# Substitutions in an antibody Fv against a bacterial thioesterase domain-containing protein

Target sequence: MQFTTFNEQVAEQLKSAAETTGGLAGYLGFRHTEFAAGRLVAEMDARDDLKTPFGNLHGGCLSAMVDHCLGVVFYPVIPLGSWVATTEFKLNLLRPVSSGTCVATAEIIALGRTSGVARIDICNDGRAVCVRPREPSPSSHRRRAPDVGKENRRFVGSCGRARAHGRRAGAGRRPLPL

Starting Fv: VH: QVQLQESGPGLVKPSETLSLTCTVSGFSVSFYNLHWVRQAPGKGLEWLGVIDNSGTTYYNTPFTSRLTISVDTSKNQFSLKLSSVTAADTAVYYCARAIGRFLLHWGQGTLVTVSS VL: EIVLTQSPDFQSVTPKEKVTITCRASQSVYAFLHWYQQKPDQSPKLLIKHASVRASGIPSRFSGSGSGTDFTLTINSLEAEDAATYYCQQSVSKLRTFGQGTKLEIK

A model of the two together, with the target as the first chain:
């Protein structure tokens, strides 16, 4: 997918913020290792204090990672002053995570004026651990709604080789700093 | 391949300014948090400070009045200046790149001796 | 300032035995504690990140545990090449600190 705009400064600010942010993202220890136009790679260590009594990483941590990536991946390629809200994502947990590092790869697969769709795959030590592999059939192109400040952007998350489907509403374009 | 290399004078006179440069390859200095750490001979590691990818600096408390960390994006380098040095500043100086919260990539270190 | 106190300062150990090193923080660092190994005349090398997760390429004989204020690095069958100084480091604060170090020697 080609993008007409990529704001490198926005991408770098969001990378830095993830390393220093409080709240859930800061507590879970997310870090961004790559941020390019329409692509974000994030990591989270499967540390012992995030595990259930059965010794596996809580699935909620993977869910938080998907939502985080959905909330971040679009900003460098949408108009300044736009805001993003996750509307839905589907999460299938394929395998337990007992150690190592979770690596989330988020890729925008469709972007309209008012909505976008991203696919998020999470692997642990090279194995897919989130969402059973499936190819989403129709999510490749959909659309649009009105101006900045009123817009919800529908975003679709996936893990492993599967995709979830999303919907969109309209957006405007404004050159405002994030 | 990520690499970091410290360079600068190995001998500095007391009361002068210690100045070191870290030259990097395999990544851009503008995209990462970049740290300086030192180690006096026979002693432990001492964290000096960091410059984040927005240019904000954070210095270890004893050094706040003497330490400057800066980035030169055009040369893909970052640097350390420590003013008013004494013999207590004799150490091996390391530059390091953080990934998230931990220091993953380290330079080989350079010994700086402060002596008259 | 967050002070990290390691124990012991020094330990002479026999190959193939289990070694335990502790790090105590003056206040909670949650799991934002990392372990580094430094062999003589070398740069530090990351061993364990976030208290319990081995860095890439680190042998399985190394493990870490703990959260809050009390942390442990374990070497489960010491090898001769593990003779080194080990440091813990907290990253809960932007102002990082290291423990004073624990030196391991082979008997």

The site on the target has a helical part, which includes Glu8, Glu12, Ser16, Glu19 and Tyr27, and a strand-and-loop part, which includes Arg31, Asp45, Arg47, Asp48, Gly100 and Thr101. The antibody's heavy chain (HC) faces the glutamates and Arg31, while its light chain (LC) covers Tyr27 and the surface around Asp45 and Arg47. Residues are numbered sequentially along each chain, not by an antibody scheme.

Binding has not been measured, and every structure and outcome here is a model's prediction. Each design makes one substitution in the template, meaning the best design so far, and is compared with it.

## LC A31H

This design scores below the template, which at this point is the starting Fv. LC Ala31, in CDR-L1, rests against target Arg47, and with histidine there the model cannot place the antibody with confidence. The ring may need more room than the position offers, so alanine stays.

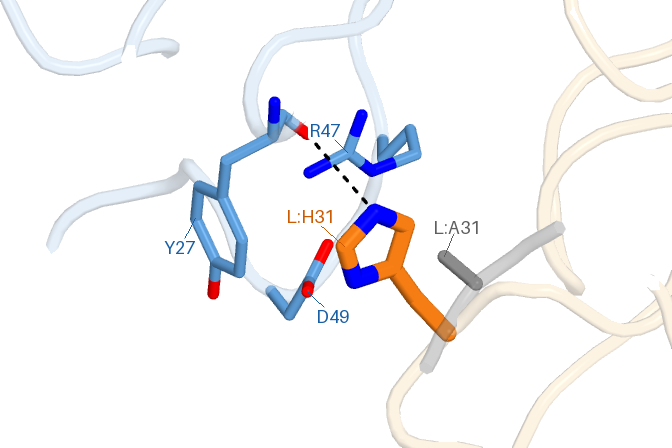
LC A31H near target Tyr27, Arg47 and Asp49, with the old side chain in gray, the new one in orange and target residues in blue. Each close-up shows one of several predicted models, with close polar atoms joined by dashes; only those that persist from model to model count as bonds in the text.

## LC Y30I

Isoleucine at this CDR-L1 position comes out far ahead in the prediction. LC Tyr30 only grazes target Tyr27, whereas Ile30 packs against it. A compact, branched hydrocarbon seems to fit the target's ring better than the longer tyrosine does. Y30I is carried forward into the template.

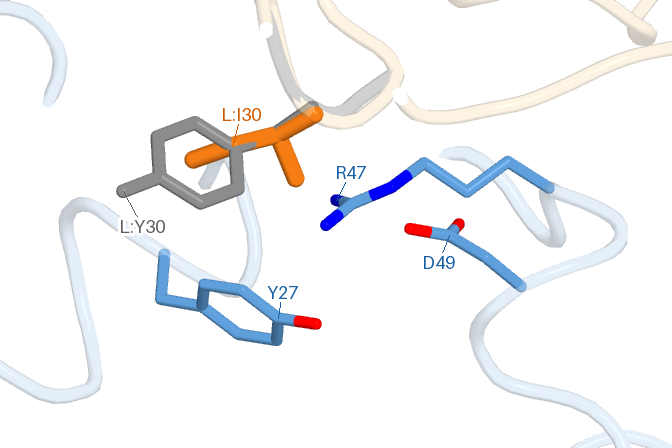
LC Y30I with target Tyr27, Arg47 and Asp49.

## HC F31K

With lysine in this CDR-H1 position, the design is more likely to bind, by the model. HC Phe31 lies against target Glu12 but offers nothing to its charge. Lys31 forms salt bridges with target Glu8 and Glu12, and its backbone hydrogen-bonds to target Lys15. Charge pairing with this acidic helix face is the likely benefit. F31K joins Y30I in the template.

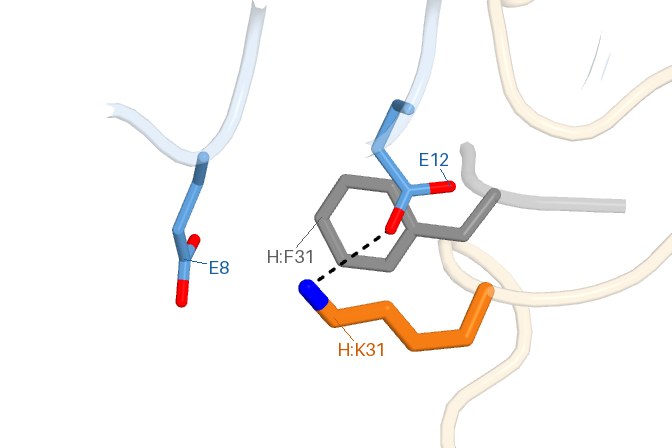
HC F31K beside target Glu8 and Glu12.

## LC K49A

The alanine design scores far below the template. LC Lys49 is a framework residue, yet it packs against target Asp45, forms a salt bridge with it and hydrogen-bonds to target Thr101. Alanine can make neither polar interaction, and the predicted complex becomes unreliable. These bonds appear to outweigh any repulsion from nearby target Arg31, and the lysine is kept.

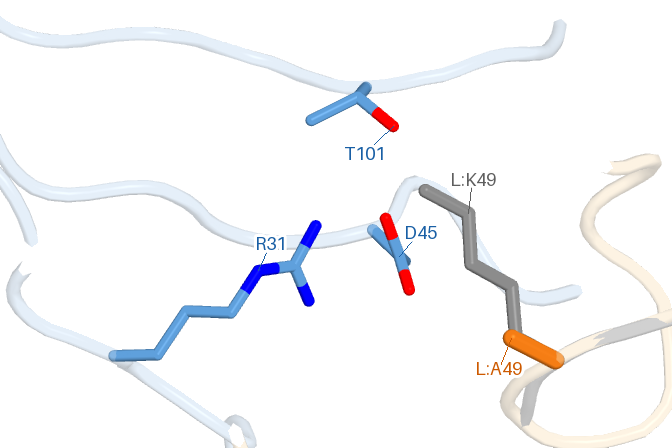
LC K49A laid onto the template's pose, with target Arg31, Asp45 and Thr101.

## LC F32W

Tryptophan here comes out far behind in the prediction. LC Phe32, in CDR-L1, sits against target Tyr27 and Gly29. Trp32 keeps the tyrosine contact but loses the glycine, and new packing between HC Asn53 and target Ser16 does not compensate. Glycine lets a ring approach the backbone closely, and the larger indole may fit that space poorly. Phenylalanine remains.

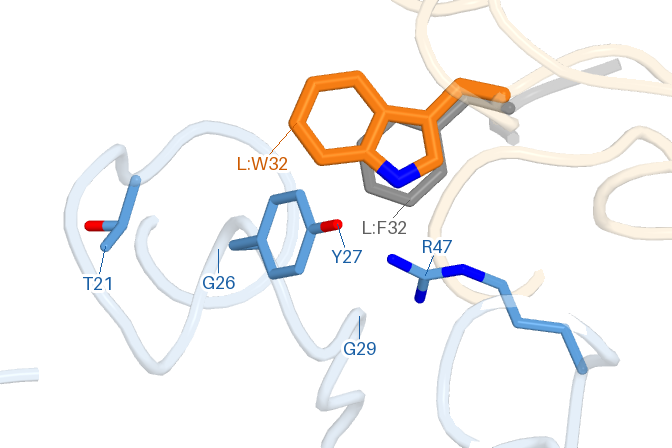
LC F32W among target Gly26, Tyr27, Gly29 and Arg47.

## HC K31S

By the model, serine makes the design less likely to bind. The salt bridges from HC Lys31 to target Glu8 and Glu12 disappear, and Ser31 only brushes target Glu12 and Lys15. HC Asn53 also loses a hydrogen bond to target Glu12. Lysine beats both an aromatic and a small polar residue here, which suggests that its charge and reach matter, and it stays.

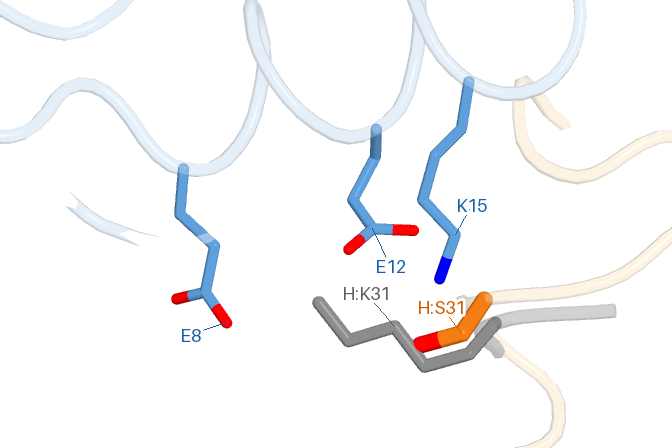
HC K31S with target Glu8, Glu12 and Lys15.

## HC R101N

This CDR-H3 substitution scores far below the template and is dropped. In the template, HC Arg101 hydrogen-bonds to the backbone of target Glu19 and to target Thr21. With asparagine, the model settles on no dependable arrangement. Asparagine can also donate hydrogen bonds, but is probably too short to reach these partners.

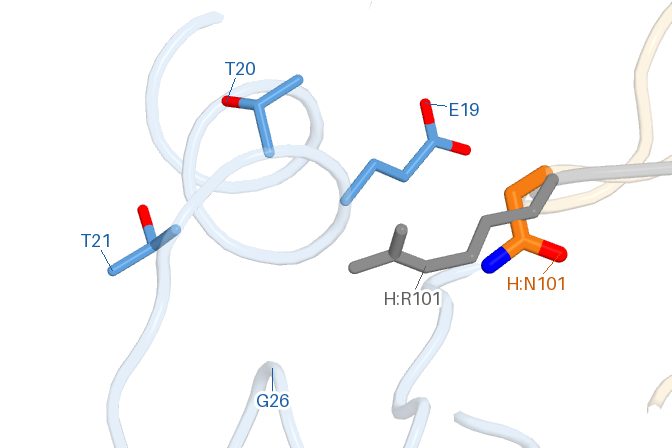
HC R101N near target Glu19, Thr20, Thr21 and Gly26.

## HC R101Y

Tyrosine at the same position leaves the design far less likely to bind, by the model. The placement is again too uncertain to read new contacts from. Tyrosine is longer than asparagine, but its rigid ring and single hydroxyl presumably cannot reproduce the bonds of a flexible, guanidinium-tipped side chain. HC Arg101 is retained.

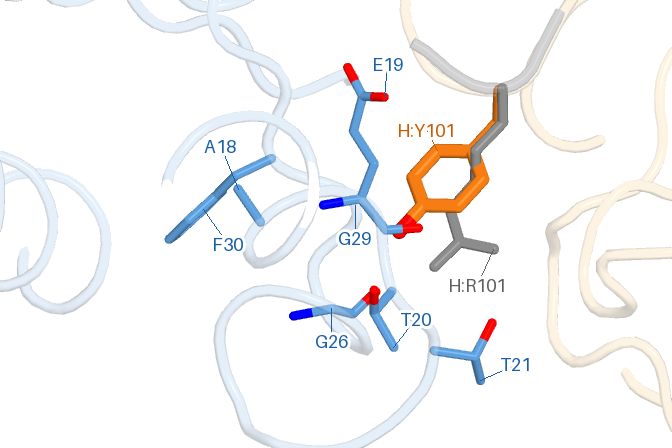
HC R101Y laid onto the template's pose, with target Glu19, Thr21, Gly26 and Gly29.

## LC V53W

The prediction puts this design far behind the template. LC Val53, in CDR-L2, nestles among target Asp45, Arg47 and Gly100, while the tryptophan variant yields no trustworthy complex. A plausible reading is that valine already fills the space and an indole crowds it. Valine stays.

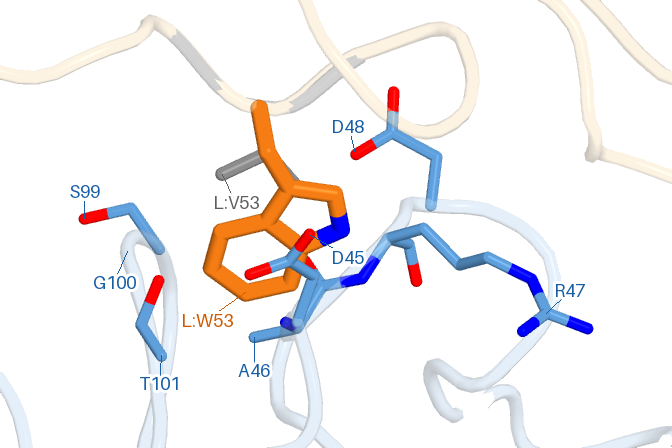
LC V53W laid onto the template's pose, with target Asp45, Arg47, Asp48 and Gly100.

## LC F32V

Valine scores below the template. Where LC Phe32 touches target Tyr27 and Gly29, Val32 makes no consistent contact with the target. Together with F32W, this points to a size preference: valine seems too short and tryptophan too bulky. The template keeps phenylalanine.

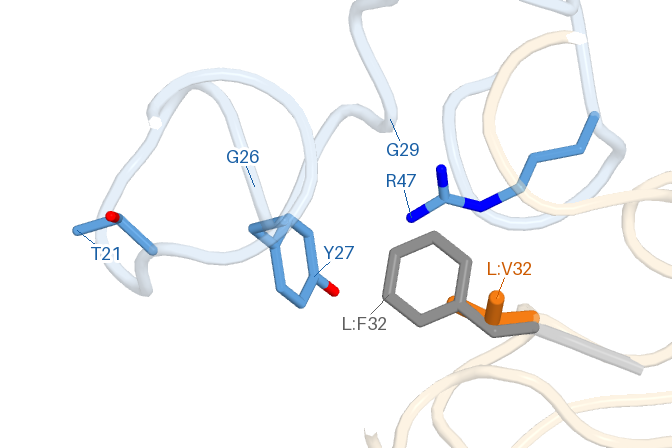
LC F32V among target Gly26, Tyr27, Gly29 and Arg47.

## HC G100Y

This CDR-H3 design comes out behind in the prediction. HC Gly100 has only marginal contact with target Glu19 and Arg31, and Tyr100 packs against both as well as target Gly29. However, LC Phe32 loses its packing on target Gly29, and LC His50 its packing on target Asp45. The added ring may gain its contacts at the light chain's expense, and glycine is kept.

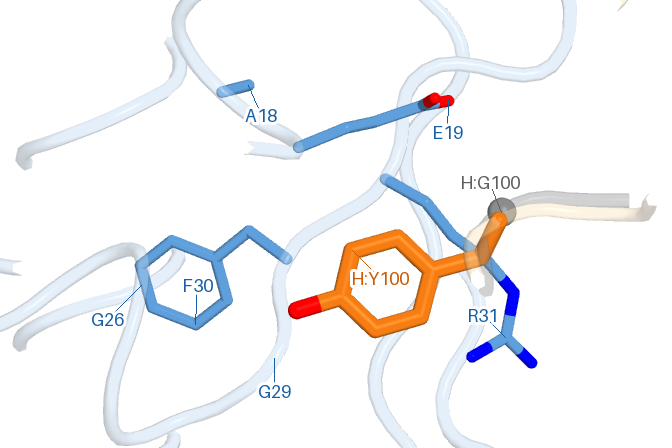
HC G100Y with target Glu19, Gly29 and Arg31.

## LC A31D

With aspartate, the design is far less likely to bind, by the model. LC Ala31 touches target Arg47, so a salt bridge might seem available, but no well-defined complex emerges. Target Asp48 and Asp49 are also close and could repel a carboxylate. Since histidine also falls behind, the position may simply suit a small, neutral side chain. Alanine remains.

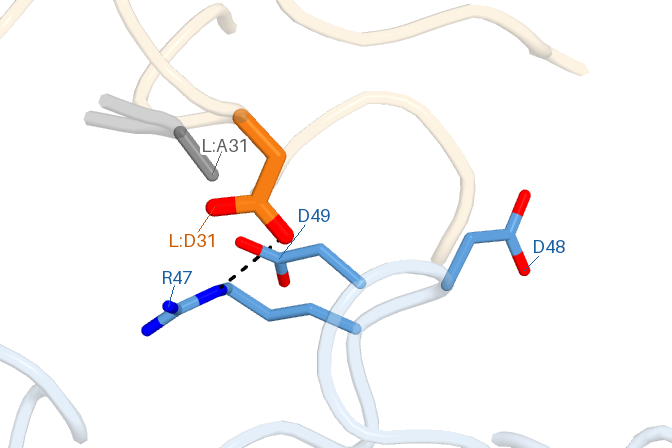
LC A31D beside target Arg47, Asp48 and Asp49.

## HC N53P

Proline scores about level with the template. HC Asn53, in CDR-H2, hydrogen-bonds to target Glu12, including its backbone, and to target Ser16. Pro53 trades those bonds for packing against Glu12, and LC Val92 gains packing on target Thr21. The changes appear to balance, and the template is unchanged.

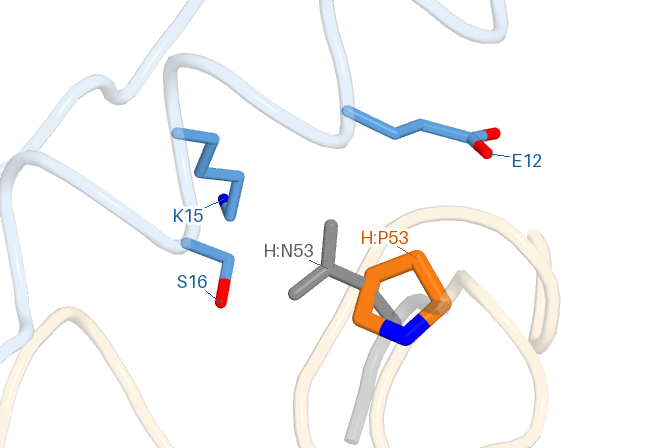
HC N53P with target Glu12, Lys15 and Ser16.

## HC I99F

In the prediction, phenylalanine at this CDR-H3 position comes out behind. HC Ile99 scarcely reaches target Arg31, whereas Phe99 lies against target Arg31 and Thr33. The contacts do not explain the drop, and isoleucine stays.

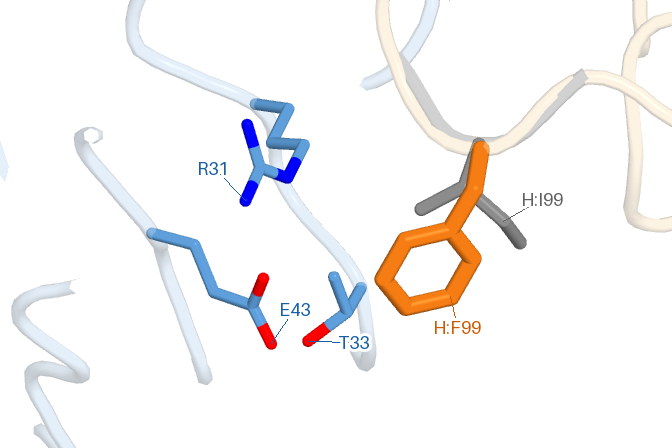
HC I99F near target Arg31, Thr33 and Glu43.

## LC I30P

The proline design scores below the template. LC Ile30 packs against target Tyr27, but Pro30 holds no lasting contact, and nearby LC Phe32 loses target Gly29. Proline has less reach and restricts the backbone, so it may also shift CDR-L1. Isoleucine is retained.

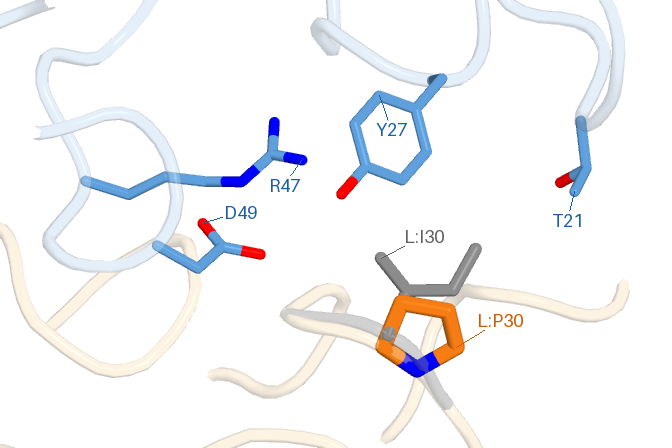
LC I30P with target Thr21, Tyr27, Arg47 and Asp49.

## HC S54L

Leucine in this CDR-H2 position makes the design more likely to bind, by the model. HC Ser54 hydrogen-bonds to target Ser16, while Leu54 lies along the helix against target Glu12, Gln13 and Ser16. HC Asn53 also gives up its hydrogen bond to Ser16. The broader packing is apparently worth more than these bonds, perhaps because water can readily replace them. S54L is carried forward.

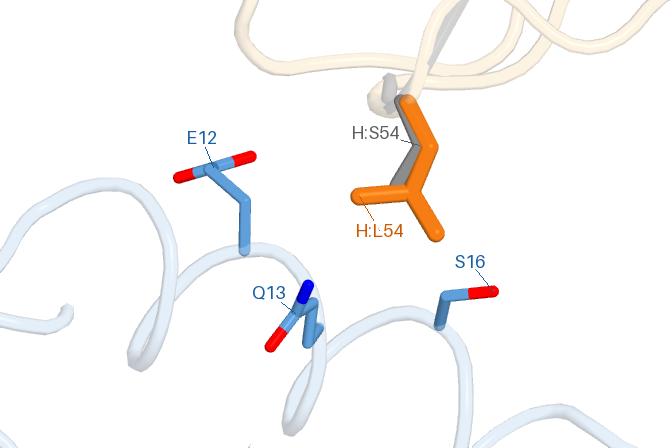
HC S54L beside target Glu12, Gln13 and Ser16.

## LC Y30I with HC F31K and HC S54L

The best design of the series combines these three substitutions. It scores far above the starting Fv, and its interface is predicted with confidence.

Final Fv: VH: QVQLQESGPGLVKPSETLSLTCTVSGFSVSKYNLHWVRQAPGKGLEWLGVIDNLGTTYYNTPFTSRLTISVDTSKNQFSLKLSSVTAADTAVYYCARAIGRFLLHWGQGTLVTVSS VL: EIVLTQSPDFQSVTPKEKVTITCRASQSVIAFLHWYQQKPDQSPKLLIKHASVRASGIPSRFSGSGSGTDFTLTINSLEAEDAATYYCQQSVSKLRTFGQGTKLEIK

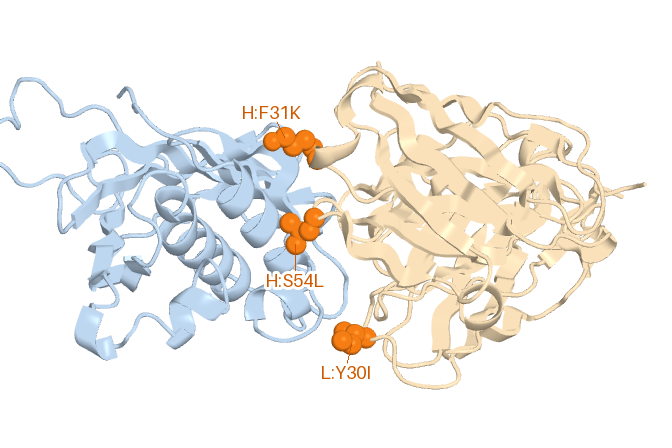
The whole final complex, with the target in pale blue, the Fv in pale orange and the side chains that differ from the start as orange spheres.

## What the target wants from a binder

Along the target's acidic helix, the predictions favor a long, positive side chain at HC 31 to pair with Glu8 and Glu12, and leucine at HC 54 to cover the helix surface. HC Asn33 hydrogen-bonds to target Glu19, though it is not varied here, and HC 53 accepts asparagine or proline about equally. At HC 101, arginine is strongly preferred, probably for its reach to the target's Glu19 backbone and Thr21.

Around target Tyr27 and Gly29, the model favors hydrophobic residues of matching size: isoleucine at LC 30 and phenylalanine at LC 32. Around target Asp45 and Arg47, it favors the charge of framework LC Lys49 and the small nonpolar side chains of LC Ala31 and Val53. LC His50 and Ser52 add hydrogen bonds there, and HC Phe102 rests on target Arg31, but their importance is untested.

The predictions argue against removing the positive residues at HC 31, HC 101 and LC 49, and against histidine or aspartate at LC 31, proline at LC 30 and valine at LC 32. They also disfavor extra aromatic bulk at LC 32, LC 53, HC 99 and HC 100, even where the new ring touches more of the target.